# A Nanobody Against an ASCH Domain-Containing Protein: Reading an Interface One Candidate at a Time

The target is an ASCH domain-containing protein from an unclassified member of the Chloroflexota, a bacterial phylum; the chain below may be only one domain of it. The binder is a nanobody, a single antibody domain that reaches its target mainly through three loops, CDR1 to CDR3. Both chains are numbered sequentially as shown.

Target sequence: MAEAIVSPDGKLQITRHSIVYPTMGPKSVQGALKNLSTAPVSAEIVVEFYDEPGTPLGQSTGVFKDIAPGEIRLFDLWAERLPNMYEVESHKIISLRTIA

Starting binder sequence: EVQLVESGGGLVQPGGSLRLSCAASGFTDSISGMAWFRQAPGKEREFVAESLRYGFTNYGASVVGRFTMSRDDSKNTVYLQMNSLRAEDTAVYYCAARSRYNSTGEYDYWGQGTLVTVSS

The predicted pose of the binder on its target:
Amino acid sequence: MAEAIVSPDGKLQITRHSIVYPTMGPKSVQGALKNLSTAPVSAEIVVEFYDEPGTPLGQSTGVFKDIAPGEIRLFDLWAERLPNMYEVESHKIISLRTIA
Amino acid sequence: EVQLVESGGGLVQPGGSLRLSCAASGFTDSISGMAWFRQAPGKEREFVAESLRYGFTNYGASVVGRFTMSRDDSKNTVYLQMNSLRAEDTAVYYCAARSRYNSTGEYDYWGQGTLVTVSS
Repeated sequence: MAEAIVSPDGKLQITRHSIVYPTMGPKSVQGALKNLSTAPVSAEIVVEFYDEPGTPLGQSTGVFKDIAPGEIRLFDLWAERLPNMYEVESHKIISLRTIA
Repeated sequence: EVQLVESGGGLVQPGGSLRLSCAASGFTDSISGMAWFRQAPGKEREFVAESLRYGFTNYGASVVGRFTMSRDDSKNTVYLQMNSLRAEDTAVYYCAARSRYNSTGEYDYWGQGTLVTVSS
């Protein structure tokens, strides 16, 4: 089970995330994002993709506006626009933050 | 282009049920996820449910346990089964879709909405 990721201000949590391996097409990272605070917040998630040796291949960014208190939103961040998208073998959530 | 058309709204008594449909047309192979939102008069738009390709379905806290989202891929249609309806469920319900080419969590395509009124 992947560790939960909490934003630096403690307001956002990614409760799960994984690479999805479609039969055809690019890989993506799916997961669940929760607003832990008592007010609406907006969020930015950045995922970095790596090849089999661990070389960074690029990043995808997700933006979620006005997530209600306690609300969970699903994200699906695609590798499709990366130059070497077929070499993707792993990922890391490199940023989770609140935004204005 | 993707076009979304909602149907199934209407007047229902408290405790009743309705099933909403959203038919997608156009470049539907580009869709990575679909969702339902609602907006009551004088209120902000509220998330209701979402479903991703190859993934999970998620519900807003106010509807979890009462609403069920499903899909029929052969018809490019998603459904929202609404049970145990309450007066506070009265709203215009919108279908939304996001493209596989959009790497953000925002929904790119929106329907015109279908009105649900829950009133005794």

The site on the target combined strands (V20, S28 and Q30; T61 to F64; E71 to W78) with nearby loops (P22 to K27, K65, A68, E80 and R81). It offered greasy side chains such as V20, L74 and W78, charged ones such as R73, D76 and E80, and exposed backbone able to hydrogen-bond.

Structures and outcomes here were all computed, from a model's own scoring of the interface; nothing was measured. Each candidate carried several replacements, made on the current lead, which at first was the starting design.

## 1. R53Y + S103A + Y107K

Carrying R53Y + S103A + Y107K, the binder was predicted to be impaired in binding relative to the current lead. In the lead, the backbone of binder R53, in CDR2, hydrogen-bonded to target Q30. In CDR3, S103 lightly touched T61, G62 and L77, and Y107 grazed R73. The model gave the candidate no pose it trusted, so its new contacts cannot be read. One possible factor is that Y107K brought a positive charge near the target's R73, which is also positive. The starting design stayed in the lead.

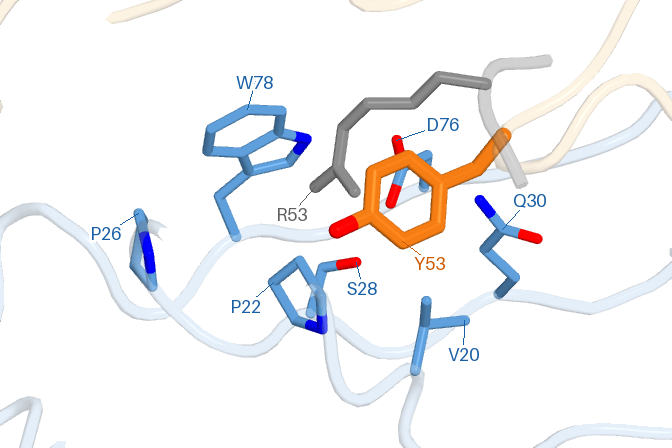
Close-up of R53Y, laid onto the earlier design's pose, with the old side chain gray, the new one orange and target residues V20, P22, P26, S28, Q30, D76 and W78 blue. Only one of the repeated predictions is pictured each time, with dashes for its possible hydrogen bonds; only those that persist from model to model count as bonds in the text.

## 2. Y54F + Y101S + T104S

In the Y54F + Y101S + T104S variant, recognition of the target was predicted to be about intact. Binder Y54, in CDR2, had rested on V20 and P22, and F54 did the same. In CDR3, Y101 had lain against E80 with its backbone bonded to R81; S101 kept no steady contact. T104 had brushed T61, G62 and V63, and S104 touched only V63. Phenylalanine keeps tyrosine's ring and loses only its hydroxyl, which may be why the CDR2 contact survived. The lead did not change.

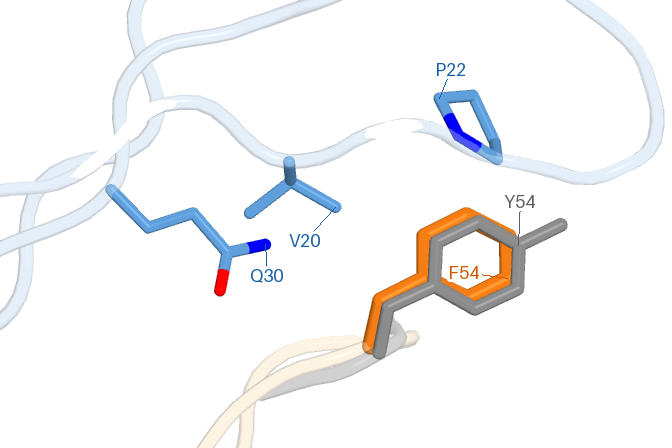
Close-up of Y54F beside target residues V20, P22 and Q30.

## 3. N58S + R98H + N102F

By the model's reckoning, the N58S + R98H + N102F variant was a weaker binder than the current lead. In CDR2, the side chain of N58 had bonded to the backbone of I72 and lain over I72 and L74. In CDR3, the side chain of R98 had bonded to the backbone of L74, while N102 had no steady contact. No reliable pose came back for the candidate. Histidine is shorter than arginine, so R98H may have lost its reach to L74, though the three replacements cannot be separated. The lead stayed as it was.

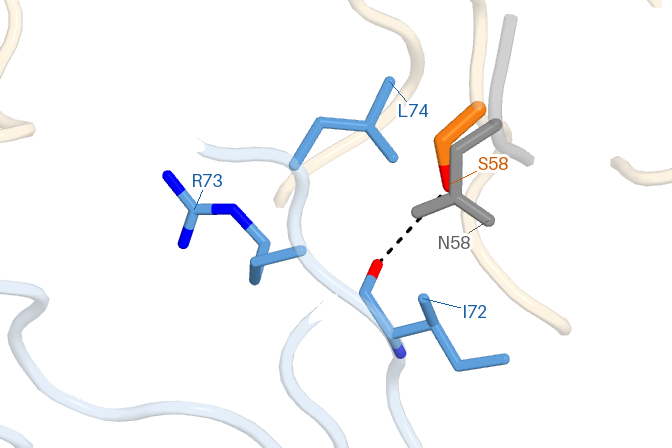
Close-up of N58S beside target residues I72, R73 and L74.

## 4. E50L + R53Y + Y101W

Looking at E50L + R53Y + Y101W, the predicted binding verdict was unfavorable. Binder E50, in CDR2, had formed a salt bridge with target R73, and its side chain had also bonded to the backbone of L74. R53 had its backbone bond to Q30, and Y101 its contacts with E80 and R81. The model could not place this candidate with confidence. Leucine has no charge to pair with R73, a plausible part of the loss. The starting design remained the current lead.

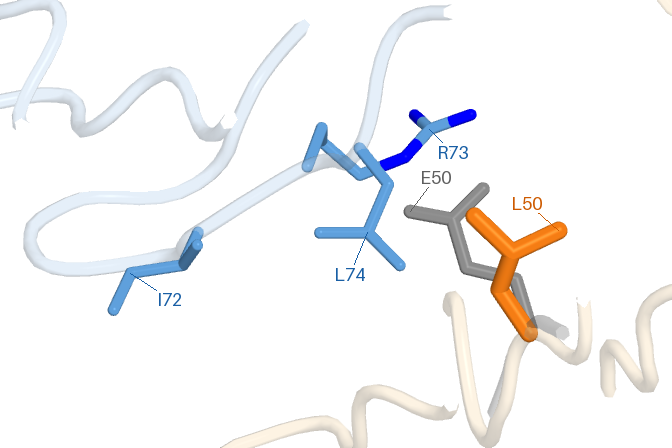
Close-up of E50L, laid onto the earlier design's pose, with target residues I72, R73 and L74.

## 5. E50Q + S103N + E106F

Tried E50Q + S103N + E106F; binding to the target dropped, per the model. The E50 contacts with R73 and L74 were again at stake. In CDR3, S103 had only light contact with T61, G62 and L77, and E106 with V63 and K65. Once more no dependable pose emerged. Glutamine is close to glutamate in size and still polar but carries no charge, so the lost pairing with R73 may have mattered here too. None of the three was carried forward.

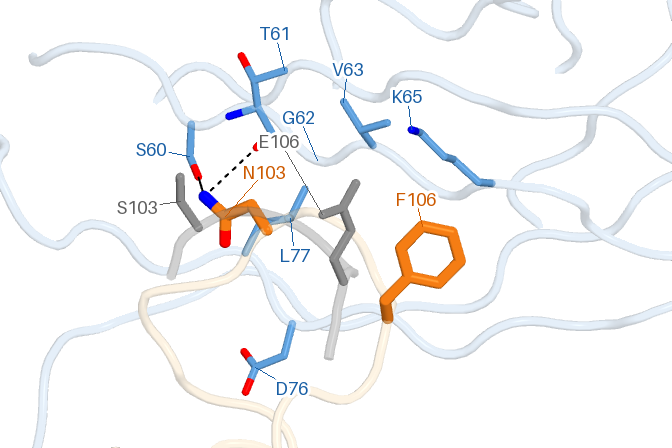
Close-up of S103N and E106F beside target residues S60, T61, G62, V63, K65, D76 and L77.

## 6. F56M + Y101S + T104S

Carrying F56M + Y101S + T104S, the binder was predicted to be improved in binding relative to the current lead. Binder F56, in CDR2, had lain against R16 and L74; M56 kept both and added Q30 and G31. S101 again lacked steady contact, and S104 skimmed V63 and F64. Elsewhere in CDR3, the side chain of S103 now bonded to the backbone of T61, and G105 paired backbone to backbone with V63.

Methionine's flexible chain may have spread more easily over Q30 and G31. Candidate 2 had shared Y101S + T104S and come out level, which points toward F56M without proving it. All three replacements were carried forward in the new current lead.

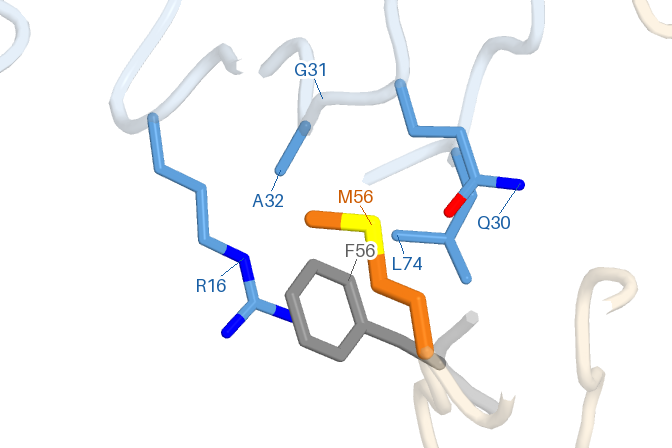
Close-up of F56M beside target residues R16, Q30, G31, A32 and L74.

## 7. L52V + Y54F + G105E

In the L52V + Y54F + G105E variant, recognition of the target was predicted to be far better. The binder shifted on the target. In CDR2, L52 had touched Q30, L74 and D76, while V52 kept only D76; F54 held V20 and P22 and added Q30. In CDR3, E105 gave up G105's backbone bonds to V63 and R73 for a light touch on V63.

Other residues changed as well. The side chain of R53 bonded to the backbone of P26, and F47 and N58 settled against R73, while E50 lost its contacts with L74 and M56 left R16. F54, without a polar hydroxyl, may suit greasy V20 and P22, but Y54F had been part of a neutral set before, so the gain belongs to the combination. All three joined the earlier replacements in the current lead.

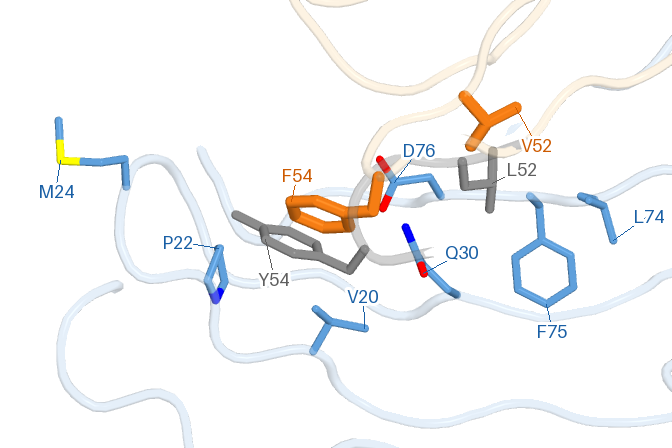
Close-up of Y54F and L52V beside target residues V20, P22, M24, Q30, L74, F75 and D76.

## 8. R100K + N102M + S104R

By the model's reckoning, the R100K + N102M + S104R variant was a far weaker binder than the current lead. All three sit in CDR3. R100 had formed a salt bridge with E80 and lain against W78, despite having like-charged R81 close by. The side chain of N102 had bonded to the backbones of L74 and D76, and it had rested on F75. S104 had paired with V63 through its backbone, and its side chain had bonded to the backbones of V63 and K65. The candidate had no trustworthy pose. S104R placed a large positive side chain beside K65, where repulsion is likely. The lead held.

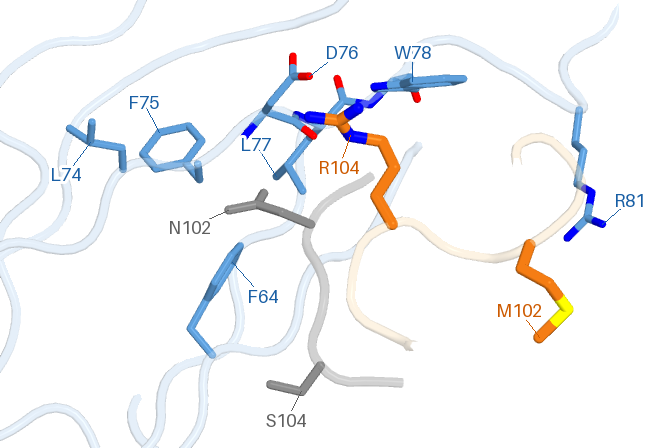
Close-up of S104R and N102M, laid onto the earlier design's pose, with target residues F64, L74, F75, D76, L77, W78 and R81.

## 9. S32W + S101D + E105G

Looking at S32W + S101D + E105G, the predicted binding verdict was strongly unfavorable. Binder S32, in CDR1, had lain against W78. In CDR3, S101 had rested on L77 with its side chain bonded to the backbone of W78, and E105 had only grazed V63. The model offered no pose worth reading. Aspartate is charged and lacks serine's small hydroxyl, so the S101 contact with W78 may have been lost. The current lead was kept.

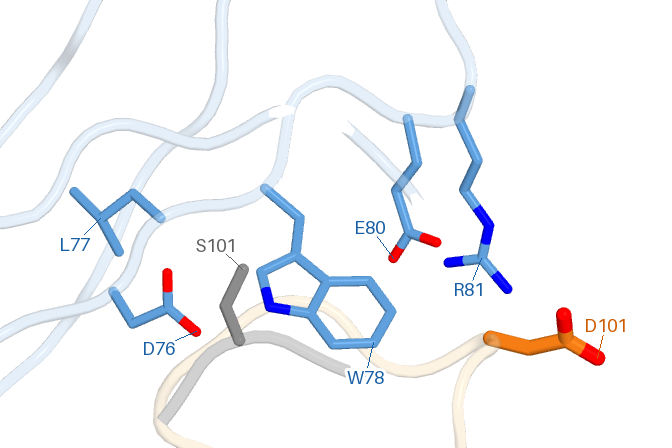
Close-up of S101D, laid onto the earlier design's pose, with target residues D76, L77, W78, E80 and R81.

## 10. S32A + N102Q + S103R

Tried S32A + N102Q + S103R; binding to the target dropped sharply, per the model. S32 had touched W78, and N102 had held the backbones of L74 and D76. S103 had rested on G62, its side chain bonded to the backbone of V63. The new arrangement could not be modelled with confidence. Glutamine has asparagine's amide on a longer chain, which may have put that group in the wrong place. Nothing was carried forward.

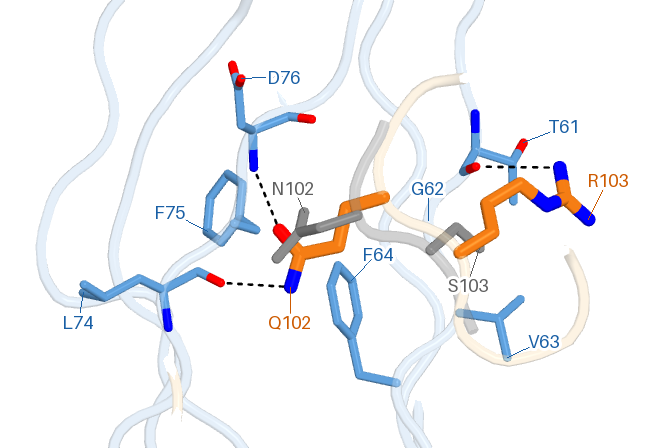
Close-up of N102Q and S103R beside target residues T61, G62, V63, F64, L74, F75 and D76.

## 11. S32R + R53Y + N58D

Carrying S32R + R53Y + N58D, the binder was predicted to be severely impaired in binding relative to the current lead. R53 had become a hub: its side chain bonded to S28 and the backbone of P26, formed a salt bridge with D76 and lay against W78, while its backbone bonded to Q30. N58 had rested on R73 and L74, its side chain bonded to the backbone of L74. No firm pose was found. Tyrosine lacks arginine's charged head, so it could not have paired with D76 in the same way. The lead was unchanged.

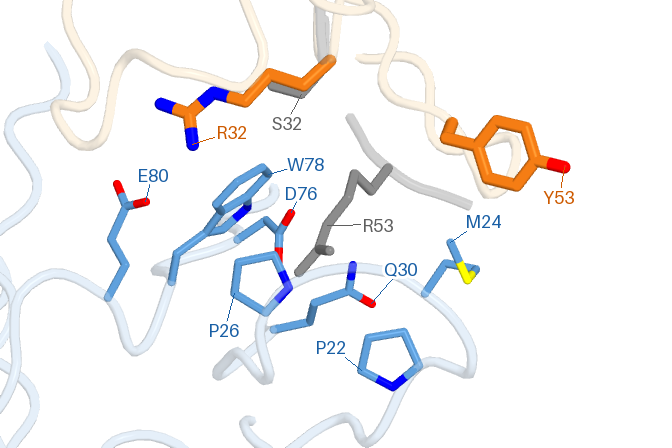
Close-up of R53Y and S32R, laid onto the earlier design's pose, with target residues P22, M24, P26, Q30, D76, W78 and E80.

## 12. F54V + N102G + E105D

In the F54V + N102G + E105D variant, recognition of the target was predicted to be far poorer. F54 had covered V20, P22 and Q30; N102 had bridged L74 and D76 and touched F75; E105 had barely met V63. The model was unsure where this candidate would sit. Glycine has no side chain to make N102's hydrogen bonds, a likely contributor. The lead stood.

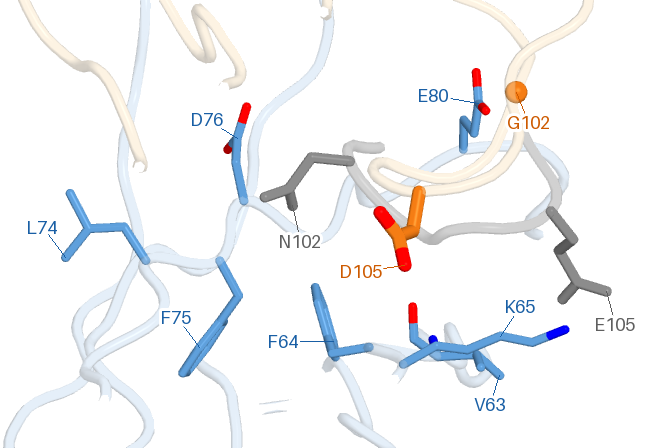
Close-up of N102G and E105D, laid onto the earlier design's pose, with target residues V63, F64, K65, L74, F75, D76 and E80.

## 13. F54Y + N58S + N102S

By the model's reckoning, the F54Y + N58S + N102S variant was a far weaker binder than the current lead. This time the pose could be read, and it had shifted. Y54 kept only P22. S58 bonded to the backbone of I72 and touched L74, and S102 merely brushed S60 and T61. R53 lost its bond to P26, and S101 its contact with L77. E50 regained its salt bridge with R73, yet that did not offset the rest. Serine is shorter than asparagine and has no amide, which may explain why position 102 let go of L74 and D76. The lead was retained.

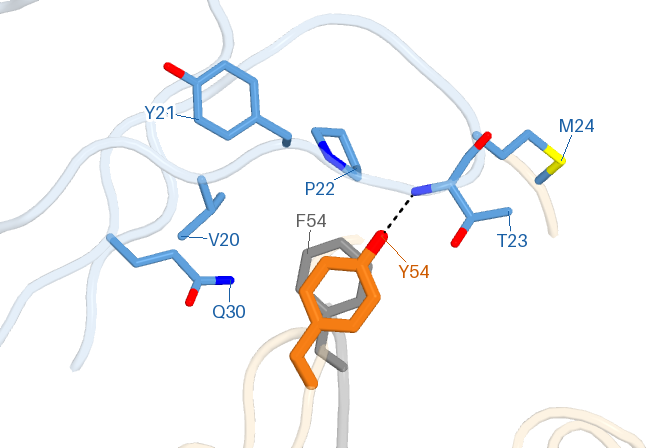
Close-up of F54Y beside target residues V20, Y21, P22, T23, M24 and Q30.

## 14. R53N + F54I + Y59R

Looking at R53N + F54I + Y59R, the predicted binding verdict was strongly unfavorable. All three lie in CDR2: the R53 hub, F54 on V20, P22 and Q30, and Y59, which only skimmed E71. No convincing pose resulted. Asparagine is short and uncharged, so the salt bridge with D76 was no longer available, a probable part of the loss. The lead did not move.

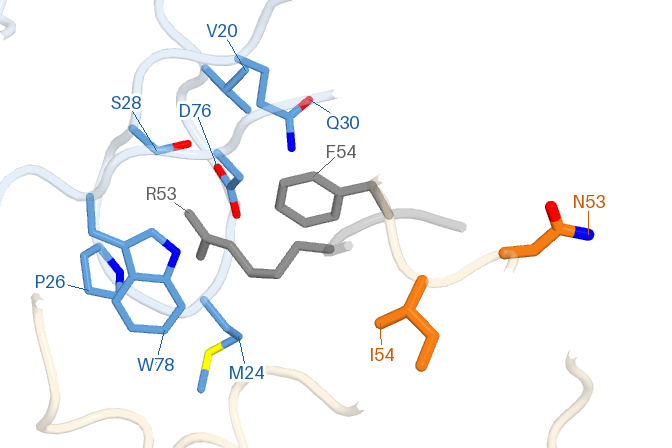
Close-up of R53N and F54I, laid onto the earlier design's pose, with target residues V20, M24, P26, S28, Q30, D76 and W78.

## 15. R53K + Y59K + S101E

Tried R53K + Y59K + S101E; binding to the target dropped sharply, per the model. The hub at R53, the slight Y59 contact with E71 and the S101 contacts with L77 and W78 were all altered, and the pose was again uncertain. Lysine keeps the positive charge but ends in a single amine, so it may not serve P26, S28 and D76 together as arginine did. The current lead carried on.

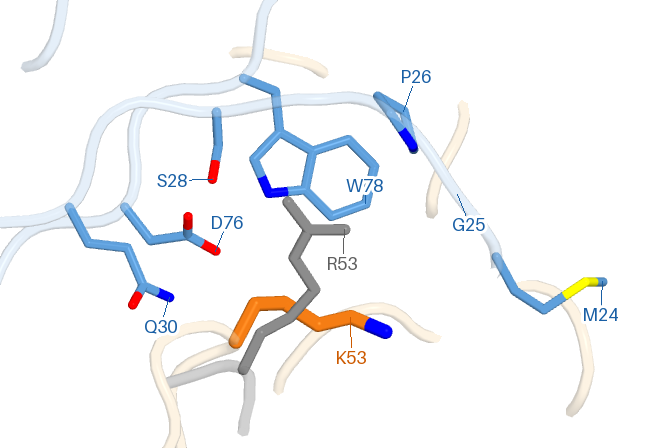
Close-up of R53K, laid onto the earlier design's pose, with target residues M24, G25, P26, S28, Q30, D76 and W78.

## 16. Y59F + S101P + S104K

Carrying Y59F + S101P + S104K, the binder was predicted to be severely impaired in binding relative to the current lead. Y59 had hardly touched E71, S101 had bonded to the backbone of W78, and S104 had bonded to V63 and K65. The model reached no settled pose. As with S104R, a positive side chain beside K65 may have been repelled. The replacements were dropped.

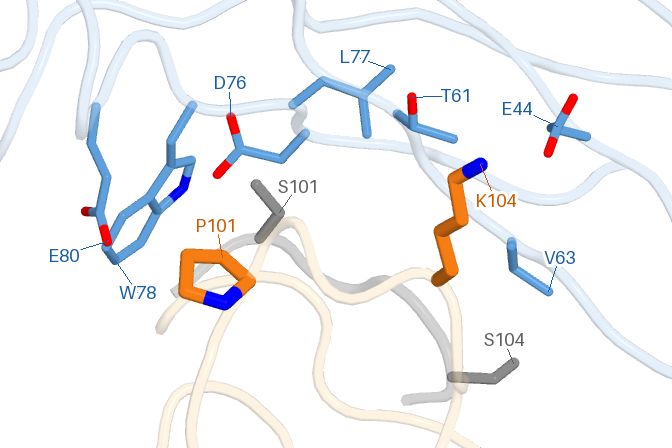
Close-up of S101P and S104K beside target residues E44, T61, V63, D76, L77, W78 and E80.

## The best design

The best design overall was candidate 7, which carries L52V, Y54F, F56M, Y101S, T104S and G105E. It was predicted to bind far better than the starting design, and the model was confident of its interface.

Final binder sequence: EVQLVESGGGLVQPGGSLRLSCAASGFTDSISGMAWFRQAPGKEREFVAESVRFGMTNYGASVVGRFTMSRDDSKNTVYLQMNSLRAEDTAVYYCAARSRSNSSEEYDYWGQGTLVTVSS

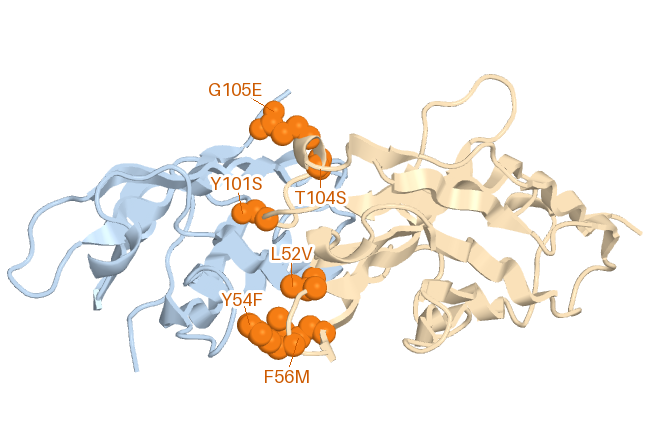
The whole final complex, with the target pale blue, the binder pale orange and the side chains that differ from the start shown as orange spheres.

## What this target wants from a binder

Replacements always came in sets, so these lessons are what the predictions favor, not proof about single residues.

In CDR2, they favor arginine at 53, where it can reach P26, S28, D76 and W78 together; tyrosine, asparagine and lysine all appeared in losing sets. Position 54 favors phenylalanine over V20 and P22. Valine, isoleucine and a return to tyrosine came with losses, although tyrosine and phenylalanine had looked equivalent in the starting pose. Methionine at 56 and asparagine at 58 also fit the best pose. Glutamate at 50 seemed useful opposite R73 at first, but the best design does without that salt bridge.

In CDR3, the predictions favor small, polar side chains along the target's backbone: serine at 101, 103 and 104, and asparagine at 102, where no substitute did well. Arginine at 100 can pair with E80. In CDR1, serine at 32 sits well against W78.

What to avoid, on this evidence, is added positive charge near K65, bulk or charge in place of the CDR3 serines, and any change at 102 that alters the length or loses the amide.